# Nanobody substitutions against a Curculionidae ACB domain-containing protein

Target, an ACB domain-containing protein from Curculionidae: MIGQRENENLPIRFQSCLSLSNKRGCPPSTSDGLEIYGLLKQVTKGDINKPKPSAFNIVEKAKWDAWSKKKGLSKEEAMEEFIKTVRKAYSCTC

Starting nanobody: QVQLVESGGGLVQVGGSLRLSCVVSGSTLIFIEMGWYRQAPGKRREMVADILFGGYTDYAGSVKGRFTISRDNAKKTSYLQMNNVKPEDTGVYYCRLFTNSSYWGQGTQVTVSS

Co-folded model of the target and the binder:
Amino acid sequence: MIGQRENENLPIRFQSCLSLSNKRGCPPSTSDGLEIYGLLKQVTKGDINKPKPSAFNIVEKAKWDAWSKKKGLSKEEAMEEFIKTVRKAYSCTC
Amino acid sequence: QVQLVESGGGLVQVGGSLRLSCVVSGSTLIFIEMGWYRQAPGKRREMVADILFGGYTDYAGSVKGRFTISRDNAKKTSYLQMNNVKPEDTGVYYCRLFTNSSYWGQGTQVTVSS
Repeated sequence: MIGQRENENLPIRFQSCLSLSNKRGCPPSTSDGLEIYGLLKQVTKGDINKPKPSAFNIVEKAKWDAWSKKKGLSKEEAMEEFIKTVRKAYSCTC
Repeated sequence: QVQLVESGGGLVQVGGSLRLSCVVSGSTLIFIEMGWYRQAPGKRREMVADILFGGYTDYAGSVKGRFTISRDNAKKTSYLQMNNVKPEDTGVYYCRLFTNSSYWGQGTQVTVSS
């Protein structure tokens, strides 16, 4: 039995997880959705690069907070956290 | 190989509208993020708008409320609807794609005239 090396196959595992997250009958909770948003921004853009929005902009503040919590994660680390989050968040047909 | 083809650029009058399109070919990966950046002469390239696979959008403050990004996953296309354009919107607009790395288009010129 040949075990899969996590780091060597990360881009493939990440893409597969994206595909699975797209084939679902139920969305994640709001909290898990924000977590996924922050992780994907960290993957695609790296550390947060925009100023903190006004607290009165509830949605923008939540998105900013979710991304800023991922500051310092490498692209690979954010991909691993994304996979963990998707596996936990999709308790239905995902 | 991945190719990004921008279209829709050109001359537009202040207060007018323009729609940019970016069609992606040569990739079977999920497009994690599609986006638009712009660069005016003598300035750095800046993010204008982007849209994640799940539909989350982000905008530069200077274009929020005037520009709308959207994507059609089946057509592998992103769109930037530019409304109420201003002289400061003039520049070369670049399409960006993120899959497992970043890819860029060659750019399309947008010129806002009075």

All structures and binding effects described here were computed, and none was measured experimentally.

## Step 1: Thr30, Arg56, Asp57 and Leu98

The starting nanobody, numbered sequentially, was the first reference. It received threonine in place of Ile30, arginine in place of Tyr56, aspartate in place of Thr57 and leucine in place of Phe98. On the target, Ile30 had touched Leu18 and Ser19, Tyr56 had touched Tyr37, and Phe98 had touched Val43 and Thr44, while Thr57's backbone hydrogen-bonded to Lys63.

Predicted binding was far weaker, with no reliable pose. Polar or smaller side chains may have covered these patches poorly.

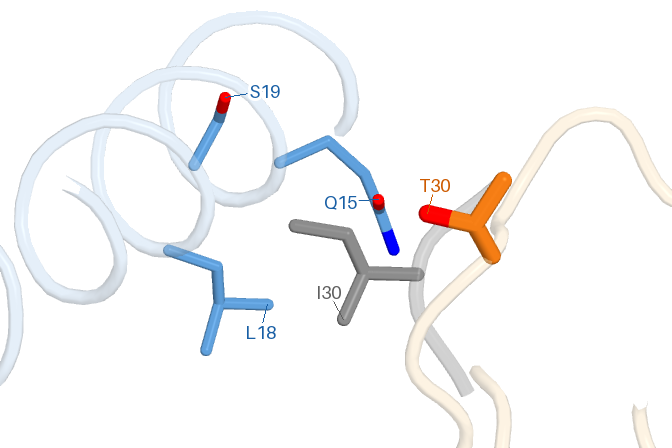
Thr30 overlaid on the reference pose near target Gln15, Leu18 and Ser19, with the old side chain gray, the new orange and the target blue. Here and below, any dashes link polar atoms that lie close in one sampled model; a bond that most other predictions lack is treated as absent in the text.

## Step 2: Leu30 and Gly56

Leucine went in place of Ile30, beside target Leu18, and glycine in place of Tyr56, against target Tyr37. Predicted affinity was much lower and the pose uncertain. Glycine has no side chain to cover Tyr37, a plausible cost.

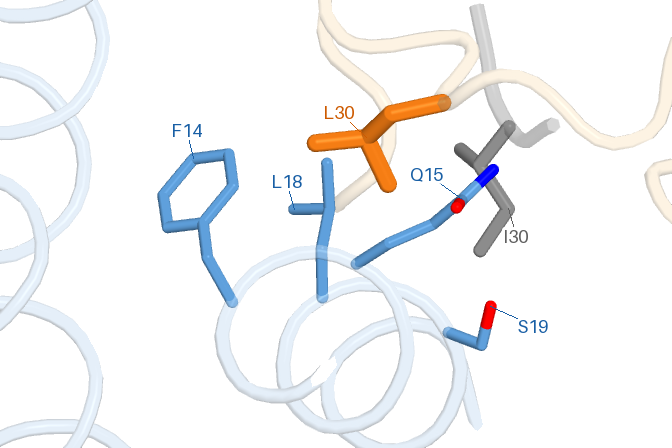
Leu30 with target Phe14, Gln15, Leu18 and Ser19.

## Step 3: Thr29, Ala33, Asn53 and Trp100

This step put threonine in place of Leu29, alanine in place of Glu33, asparagine in place of Phe53 and tryptophan in place of Asn100. Glu33 had formed salt bridges with target Lys41 and Lys45. Leu29 had met target Gln15, Phe53 target Leu18 and Asn22, and Asn100's backbone target Lys75.

Predicted binding was much weaker, and no pose could be trusted. Losing the acid that paired with both lysines may have contributed.

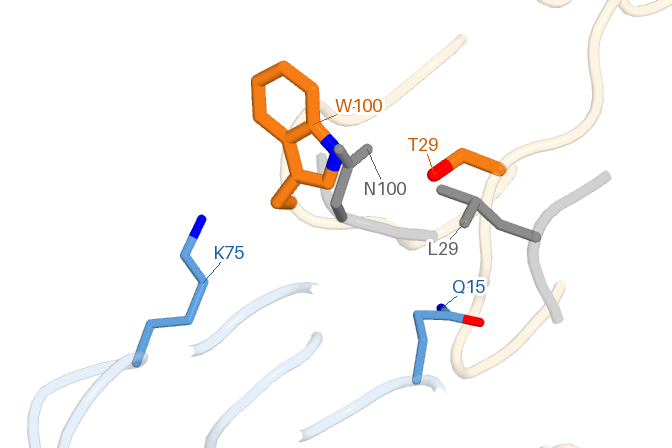
Trp100 and Thr29 overlaid on the reference pose, with target Gln15 and Lys75.

## Step 4: Phe30 and Asp33

Phenylalanine stood in place of Ile30, by target Leu18 and Ser19, and aspartate in place of the lysine-bridging Glu33. Predicted affinity was far lower, without a settled pose. Aspartate keeps the charge but may fall short of the lysines, or the ring may crowd the target helix.

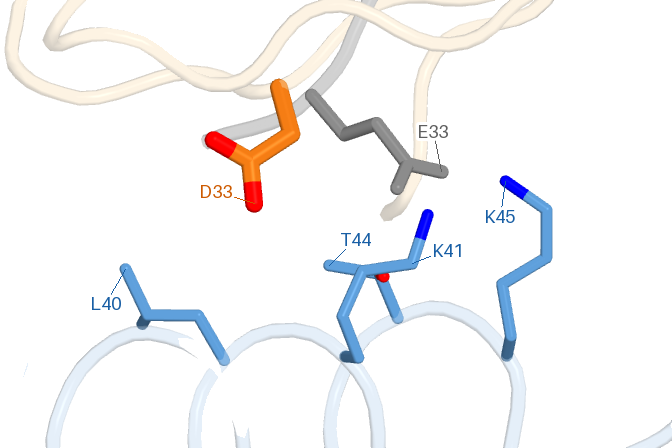
Asp33 overlaid on the reference pose near target Lys41, Thr44 and Lys45.

## Step 5: Asn33 and Tyr52

Asparagine in place of Glu33, which also hydrogen-bonded to target Thr44, accompanied tyrosine in place of Leu52, which lay against target Tyr37, Leu40 and Lys41. The result was much weaker predicted binding and an unresolved pose. A neutral amide cannot form salt bridges, and tyrosine may have been too bulky.

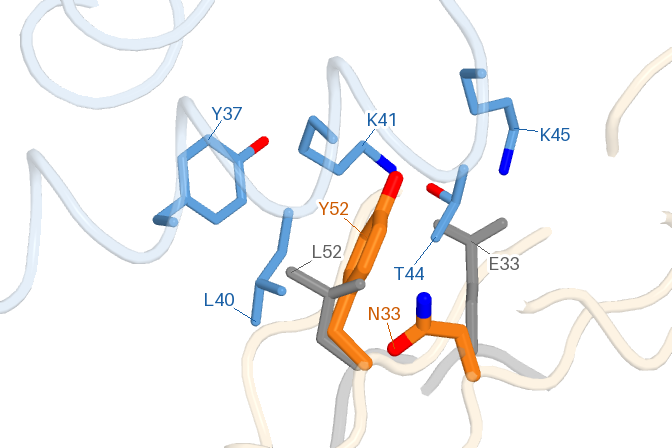
Tyr52 and Asn33 overlaid on the reference pose near target Tyr37, Lys41 and Lys45.

## Step 6: Val30 and Tyr98

The substitutions were valine in place of Ile30, next to target Leu18, and tyrosine in place of Phe98, on target Val43 and Thr44. Predicted affinity was much lower, with no dependable pose. Burying the added hydroxyl without a partner could have been costly.

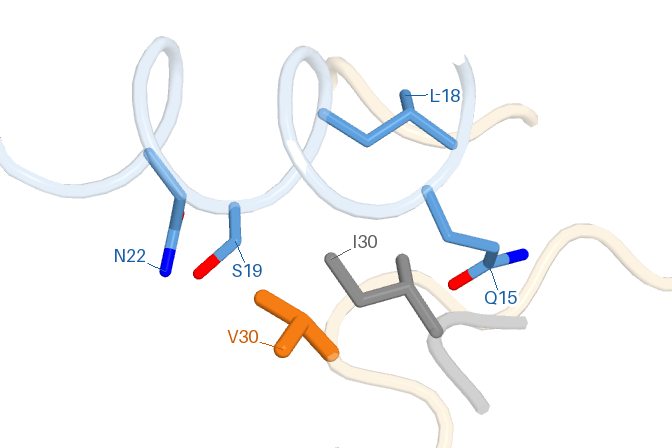
Val30 overlaid on the reference pose near target Gln15, Leu18 and Ser19.

## Step 7: Ala30, Glu50, Arg56 and Asp100

Alanine was tried in place of Ile30, glutamate in place of Asp50, arginine in place of Tyr56 and aspartate in place of Asn100. Asp50 had bridged target Lys41 and Lys45, and the others had met target Leu18, Tyr37 and Lys75, respectively.

Predicted binding was far weaker and the placement uncertain. A longer acid may have misaligned the bridges, or arginine may have suited the lysine-rich surroundings badly.

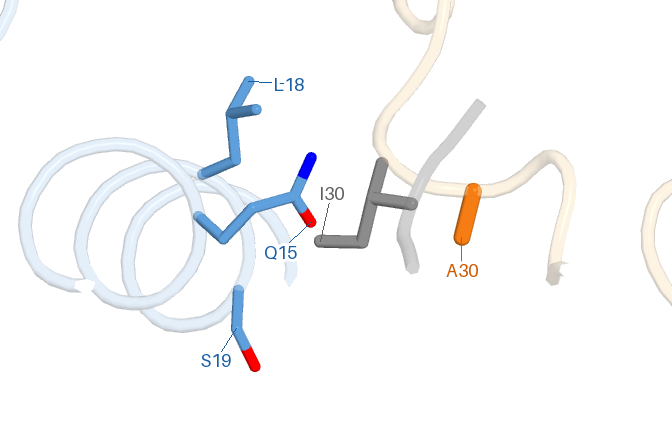
Ala30 overlaid on the reference pose near target Gln15, Leu18 and Ser19.

## Step 8: Phe54, Phe56, Thr100 and Asp101

This variant had phenylalanine in place of both Gly54 and Tyr56, threonine in place of Asn100 and aspartate in place of Ser101. Gly54 and Ser101 had lacked steady contacts. Tyr56 had hydrogen-bonded to the backbone of target Gly33, and Asn100's backbone to target Lys75.

Predicted affinity was about the same, so the reference stayed. Phe54 reached target Ile36, Phe56 spread across target Gly33, Leu34, Tyr37 and Lys63, and Thr100 added target Met79. Losses may have offset this packing, including the Gly33 bond and Phe98's contact with target Val43.

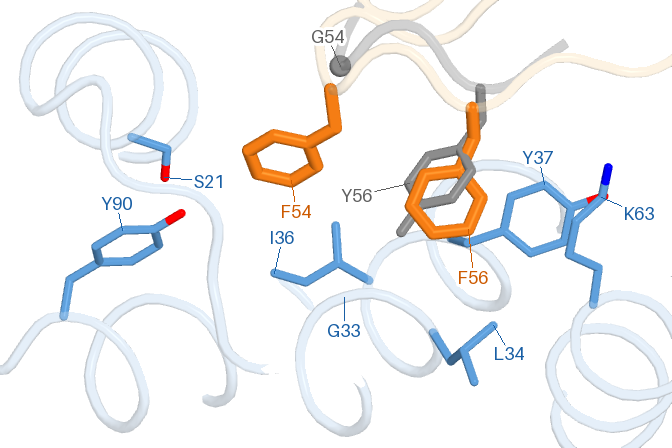
Phe56 and Phe54 with target Gly33, Ile36, Tyr37 and Lys63.

## Step 9: Phe30, Glu50, Ile52 and Ile98

Phenylalanine went in place of Ile30, glutamate in place of Asp50, and isoleucine in place of both Leu52 and Phe98. The originals had touched target Leu18, Lys41, Leu40 and Val43, respectively. Predicted binding was much weaker, with no credible pose. Charge and hydrophobic character were preserved, suggesting that shape mattered.

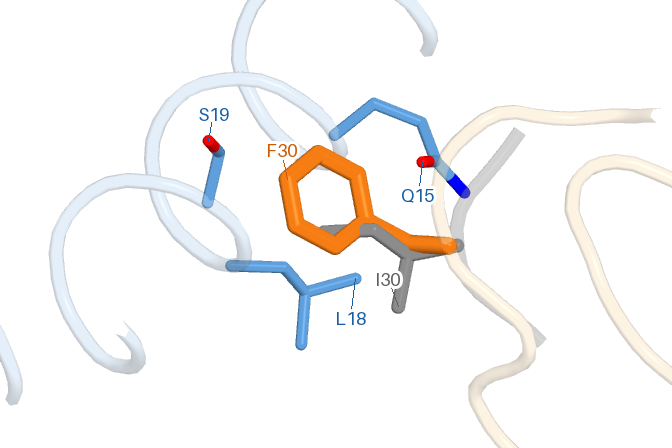
Phe30 overlaid on the reference pose near target Gln15, Leu18 and Ser19.

## Step 10: Glu30, Val33, Met52 and Lys96

The nanobody took glutamate in place of Ile30, valine in place of Glu33, methionine in place of Leu52 and lysine in place of Arg96. The first three had met target Leu18, Lys41 and Leu40, respectively. Arg96 had hydrogen-bonded to the backbone of target Thr44, close to the like-charged Lys45.

Predicted affinity was far lower and the pose doubtful. An acid facing leucine and a hydrocarbon facing lysines were both likely mismatches.

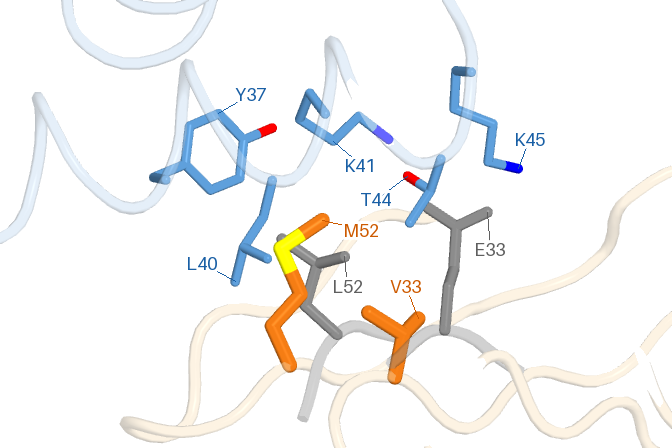
Met52 and Val33 with target Tyr37, Leu40, Lys41 and Lys45.

## Step 11: Val30, Trp33, Tyr53 and Gln58

Valine in place of Ile30 and tyrosine in place of Phe53 altered two neighbors of target Leu18. With them came tryptophan in place of Glu33 and glutamine in place of Asp58, acids that had bridged target Lys41 and, respectively, Lys45 and Lys63. Predicted binding was far weaker, with no reliable pose, perhaps because the lysines lost two partners.

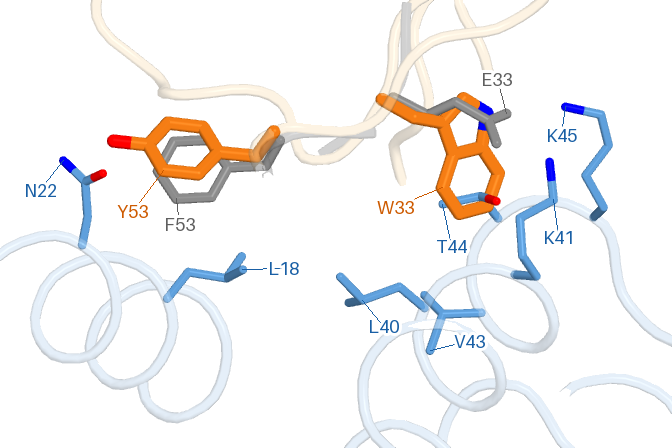
Trp33 and Tyr53 overlaid on the reference pose near target Leu18, Lys41 and Lys45.

## Step 12: Tyr50 and Leu58

Tyrosine was put in place of Asp50 and leucine in place of Asp58, which together had bridged target Lys41, Lys45 and Lys63. Predicted affinity was much lower and the pose undetermined. Since only these acids changed, at least one probably anchored the interface.

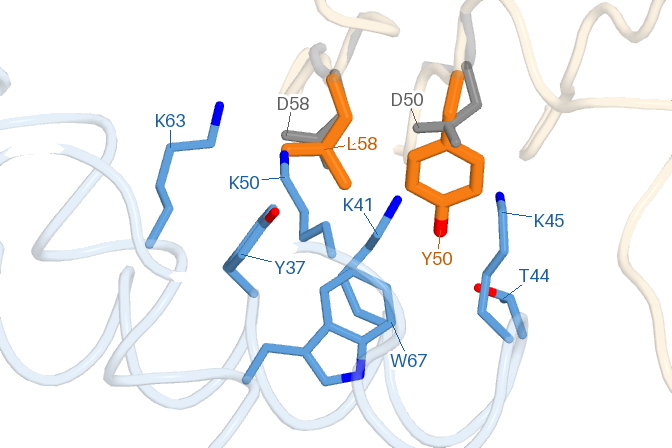
Leu58 and Tyr50 overlaid on the reference pose near target Lys41, Lys45 and Lys63.

## Step 13: Val30, Tyr54, Phe56 and Thr100

This step combined valine in place of Ile30, tyrosine in place of Gly54, phenylalanine in place of Tyr56 and threonine in place of Asn100. Gly54 had made no steady contact, while the others had met target Leu18, Tyr37 and Lys75, respectively.

Predicted binding was stronger, and this variant became the reference. Tyr54 rested on target Leu18, Ile36 and Leu40 and hydrogen-bonded to Ser21, plausibly filling an unused hydrophobic site with a polar rim. Phe56 stayed on target Tyr37, and Thr100 touched target Pro11. Val30 kept isoleucine's contacts, which cast suspicion on Tyr98 in step 6.

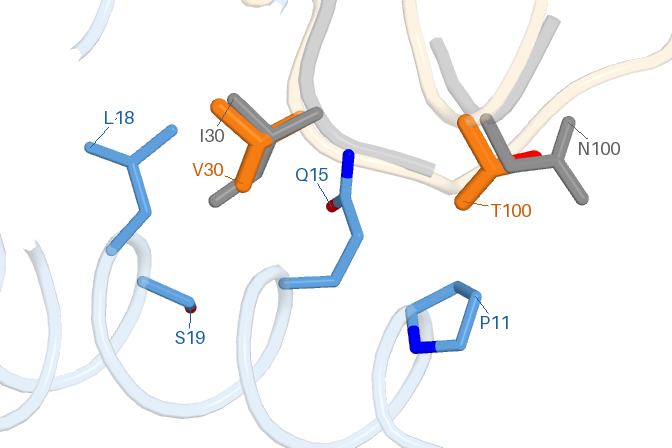
Val30 and Thr100 with target Pro11, Gln15, Leu18 and Ser19.

## Step 14: Arg29, Ile52, His56 and His98

Arginine went in place of Leu29, isoleucine in place of Leu52, and histidine in place of both Phe56 and Phe98. The originals had contacted target Gln15, Leu40, Tyr37 and Val43, respectively. Predicted affinity was far lower, without a trustworthy pose. Histidine's polar ring may have replaced phenylalanine poorly.

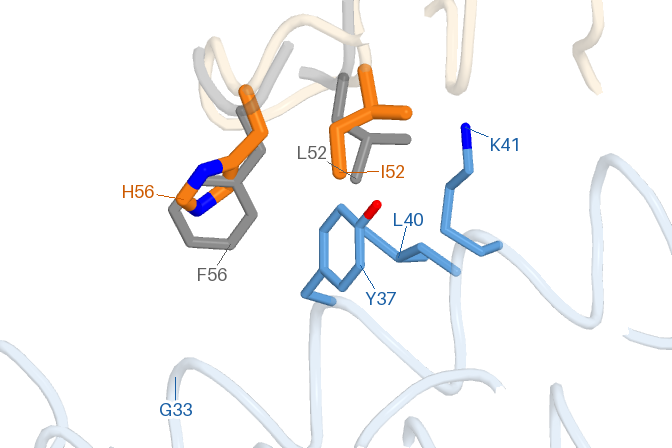
Ile52 and His56 with target Gly33, Tyr37, Leu40 and Lys41.

## Step 15: Val32, Asn52, Ser53 and Glu102

The substitutions were valine in place of Ile32, asparagine in place of Leu52, serine in place of Phe53 and glutamate in place of Ser102. On the target, Ile32 had touched Phe14, Leu18 and Thr44, Leu52 had touched Tyr37, Leu40 and Lys41, and Phe53 had touched Leu18 and Asn22. Ser102 had no steady partner.

Predicted affinity was higher, and all four were carried into the reference. Val32 kept its position's contacts, Ser53 hydrogen-bonded to target Asn22, Asn52 only grazed the target, and Glu102 remained free. Tyr54 gained contact with target Phe82, so smaller neighbors may have let it settle deeper.

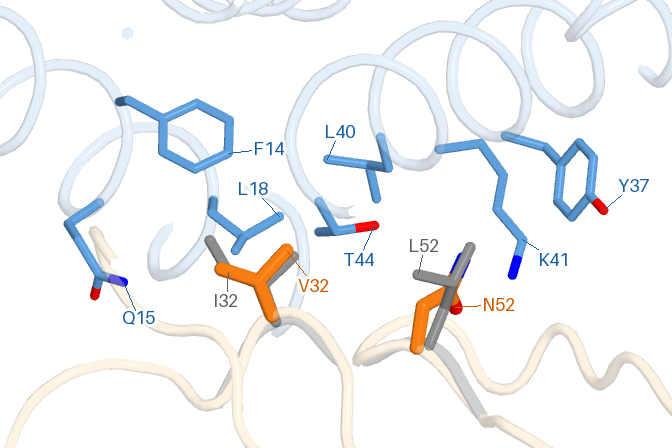
Val32 and Asn52 with target Phe14, Leu18, Tyr37 and Leu40.

## Step 16: Ile30, Ile32, Phe53 and Gly54

Four starting residues returned: isoleucine in place of Val30 and Val32, phenylalanine in place of Ser53 and glycine in place of Tyr54. Both valines had touched target Leu18, Ser53 had bonded to target Asn22, and Tyr54 had occupied the site by target Ile36 and Leu40.

Predicted binding was much weaker. The isoleucines packed much as the valines had, Phe53 traded the hydrogen bond for packing, and Gly54 merely brushed target Asn22. Emptying the tyrosine's site was the likeliest cost.

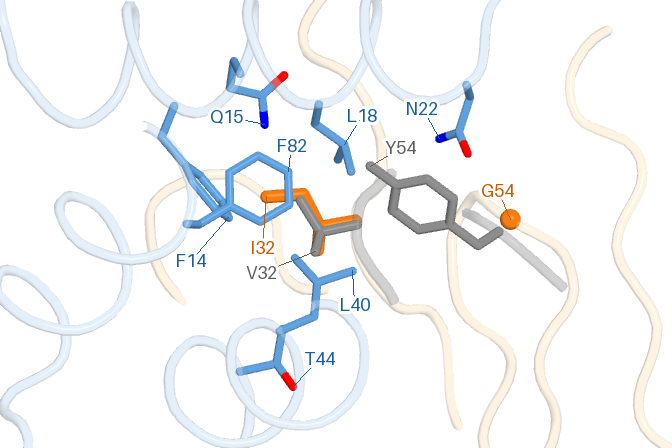
Ile32 and Gly54 with target Phe14, Leu18, Asn22 and Leu40.

## Step 17: Val56 and Asp96

Valine was tried in place of Phe56, on target Tyr37, and aspartate in place of Arg96, which bonded to target Thr44's backbone near Lys45. Stronger predicted binding made this the reference. Val56 still met Tyr37, so a ring seemed unnecessary there. Asp96 hardly contacted Lys45, suggesting relief of charge repulsion rather than a new salt bridge.

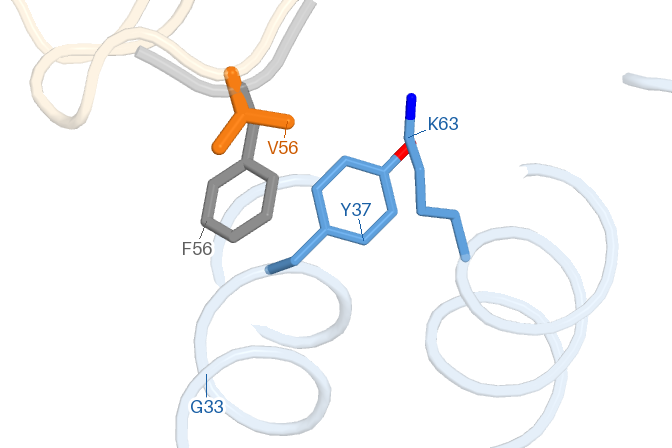
Val56 with target Gly33, Tyr37 and Lys63.

## Step 18: Leu53 and Phe54

Leucine stood in place of Ser53 and phenylalanine in place of Tyr54, whose predecessors in the reference had hydrogen-bonded to target Asn22 and Ser21, respectively. Predicted affinity was much lower. Leu53 lay against target Leu18 and Asn22, while Phe54 kept target Ile36 and Leu40 but lost Leu18. Both hydrogen bonds vanished, as did one from Thr99's backbone to target Gln15, and the new packing apparently could not compensate.

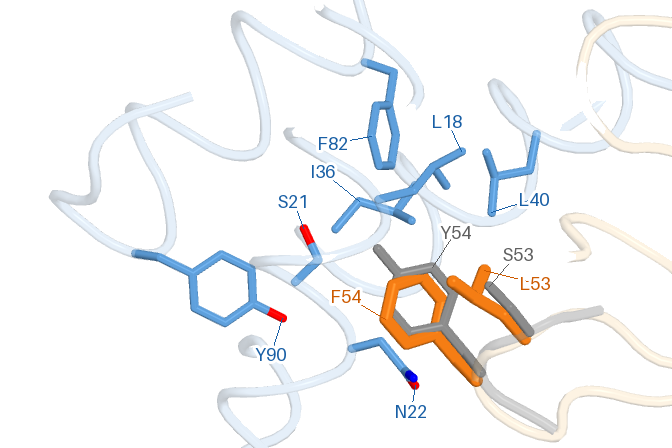
Phe54 and Leu53 with target Leu18, Ser21, Asn22, Ile36 and Leu40.

## What the predictions favor

The best design came from step 17, with a confidently modelled interface and far stronger predicted binding than the start.

Final nanobody: QVQLVESGGGLVQVGGSLRLSCVVSGSTLVFVEMGWYRQAPGKRREMVADINSYGVTDYAGSVKGRFTISRDNAKKTSYLQMNNVKPEDTGVYYCDLFTTSEYWGQGTQVTVSS

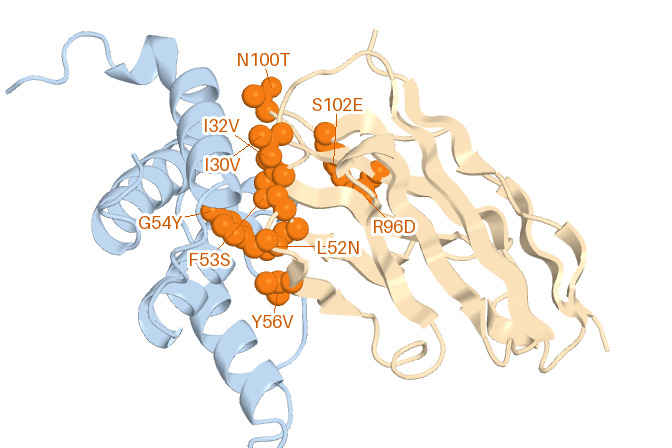
The final complex, with the target pale blue, the nanobody pale orange and side chains differing from the start as orange spheres.

The predictions favor acids at nanobody positions 33, 50 and 58, facing target Lys41, Lys45 and Lys63, and an acid rather than a base at 96. They favor tyrosine at 54, covering target Leu18, Ile36 and Leu40 while bonding to Ser21, with serine at 53 for target Asn22. Compact hydrophobic residues suit 30 and 32, along the target helix bearing Leu18, and 56, against target Tyr37. Phenylalanine suits 98, by target Val43 and Thr44.

Changes to avoid are disturbing the three bridging acids, replacing Phe98, putting glycine or arginine at 56, and removing the hydroxyls at 53 and 54 together. Every step combined substitutions, so these preferences remain inferences from patterns.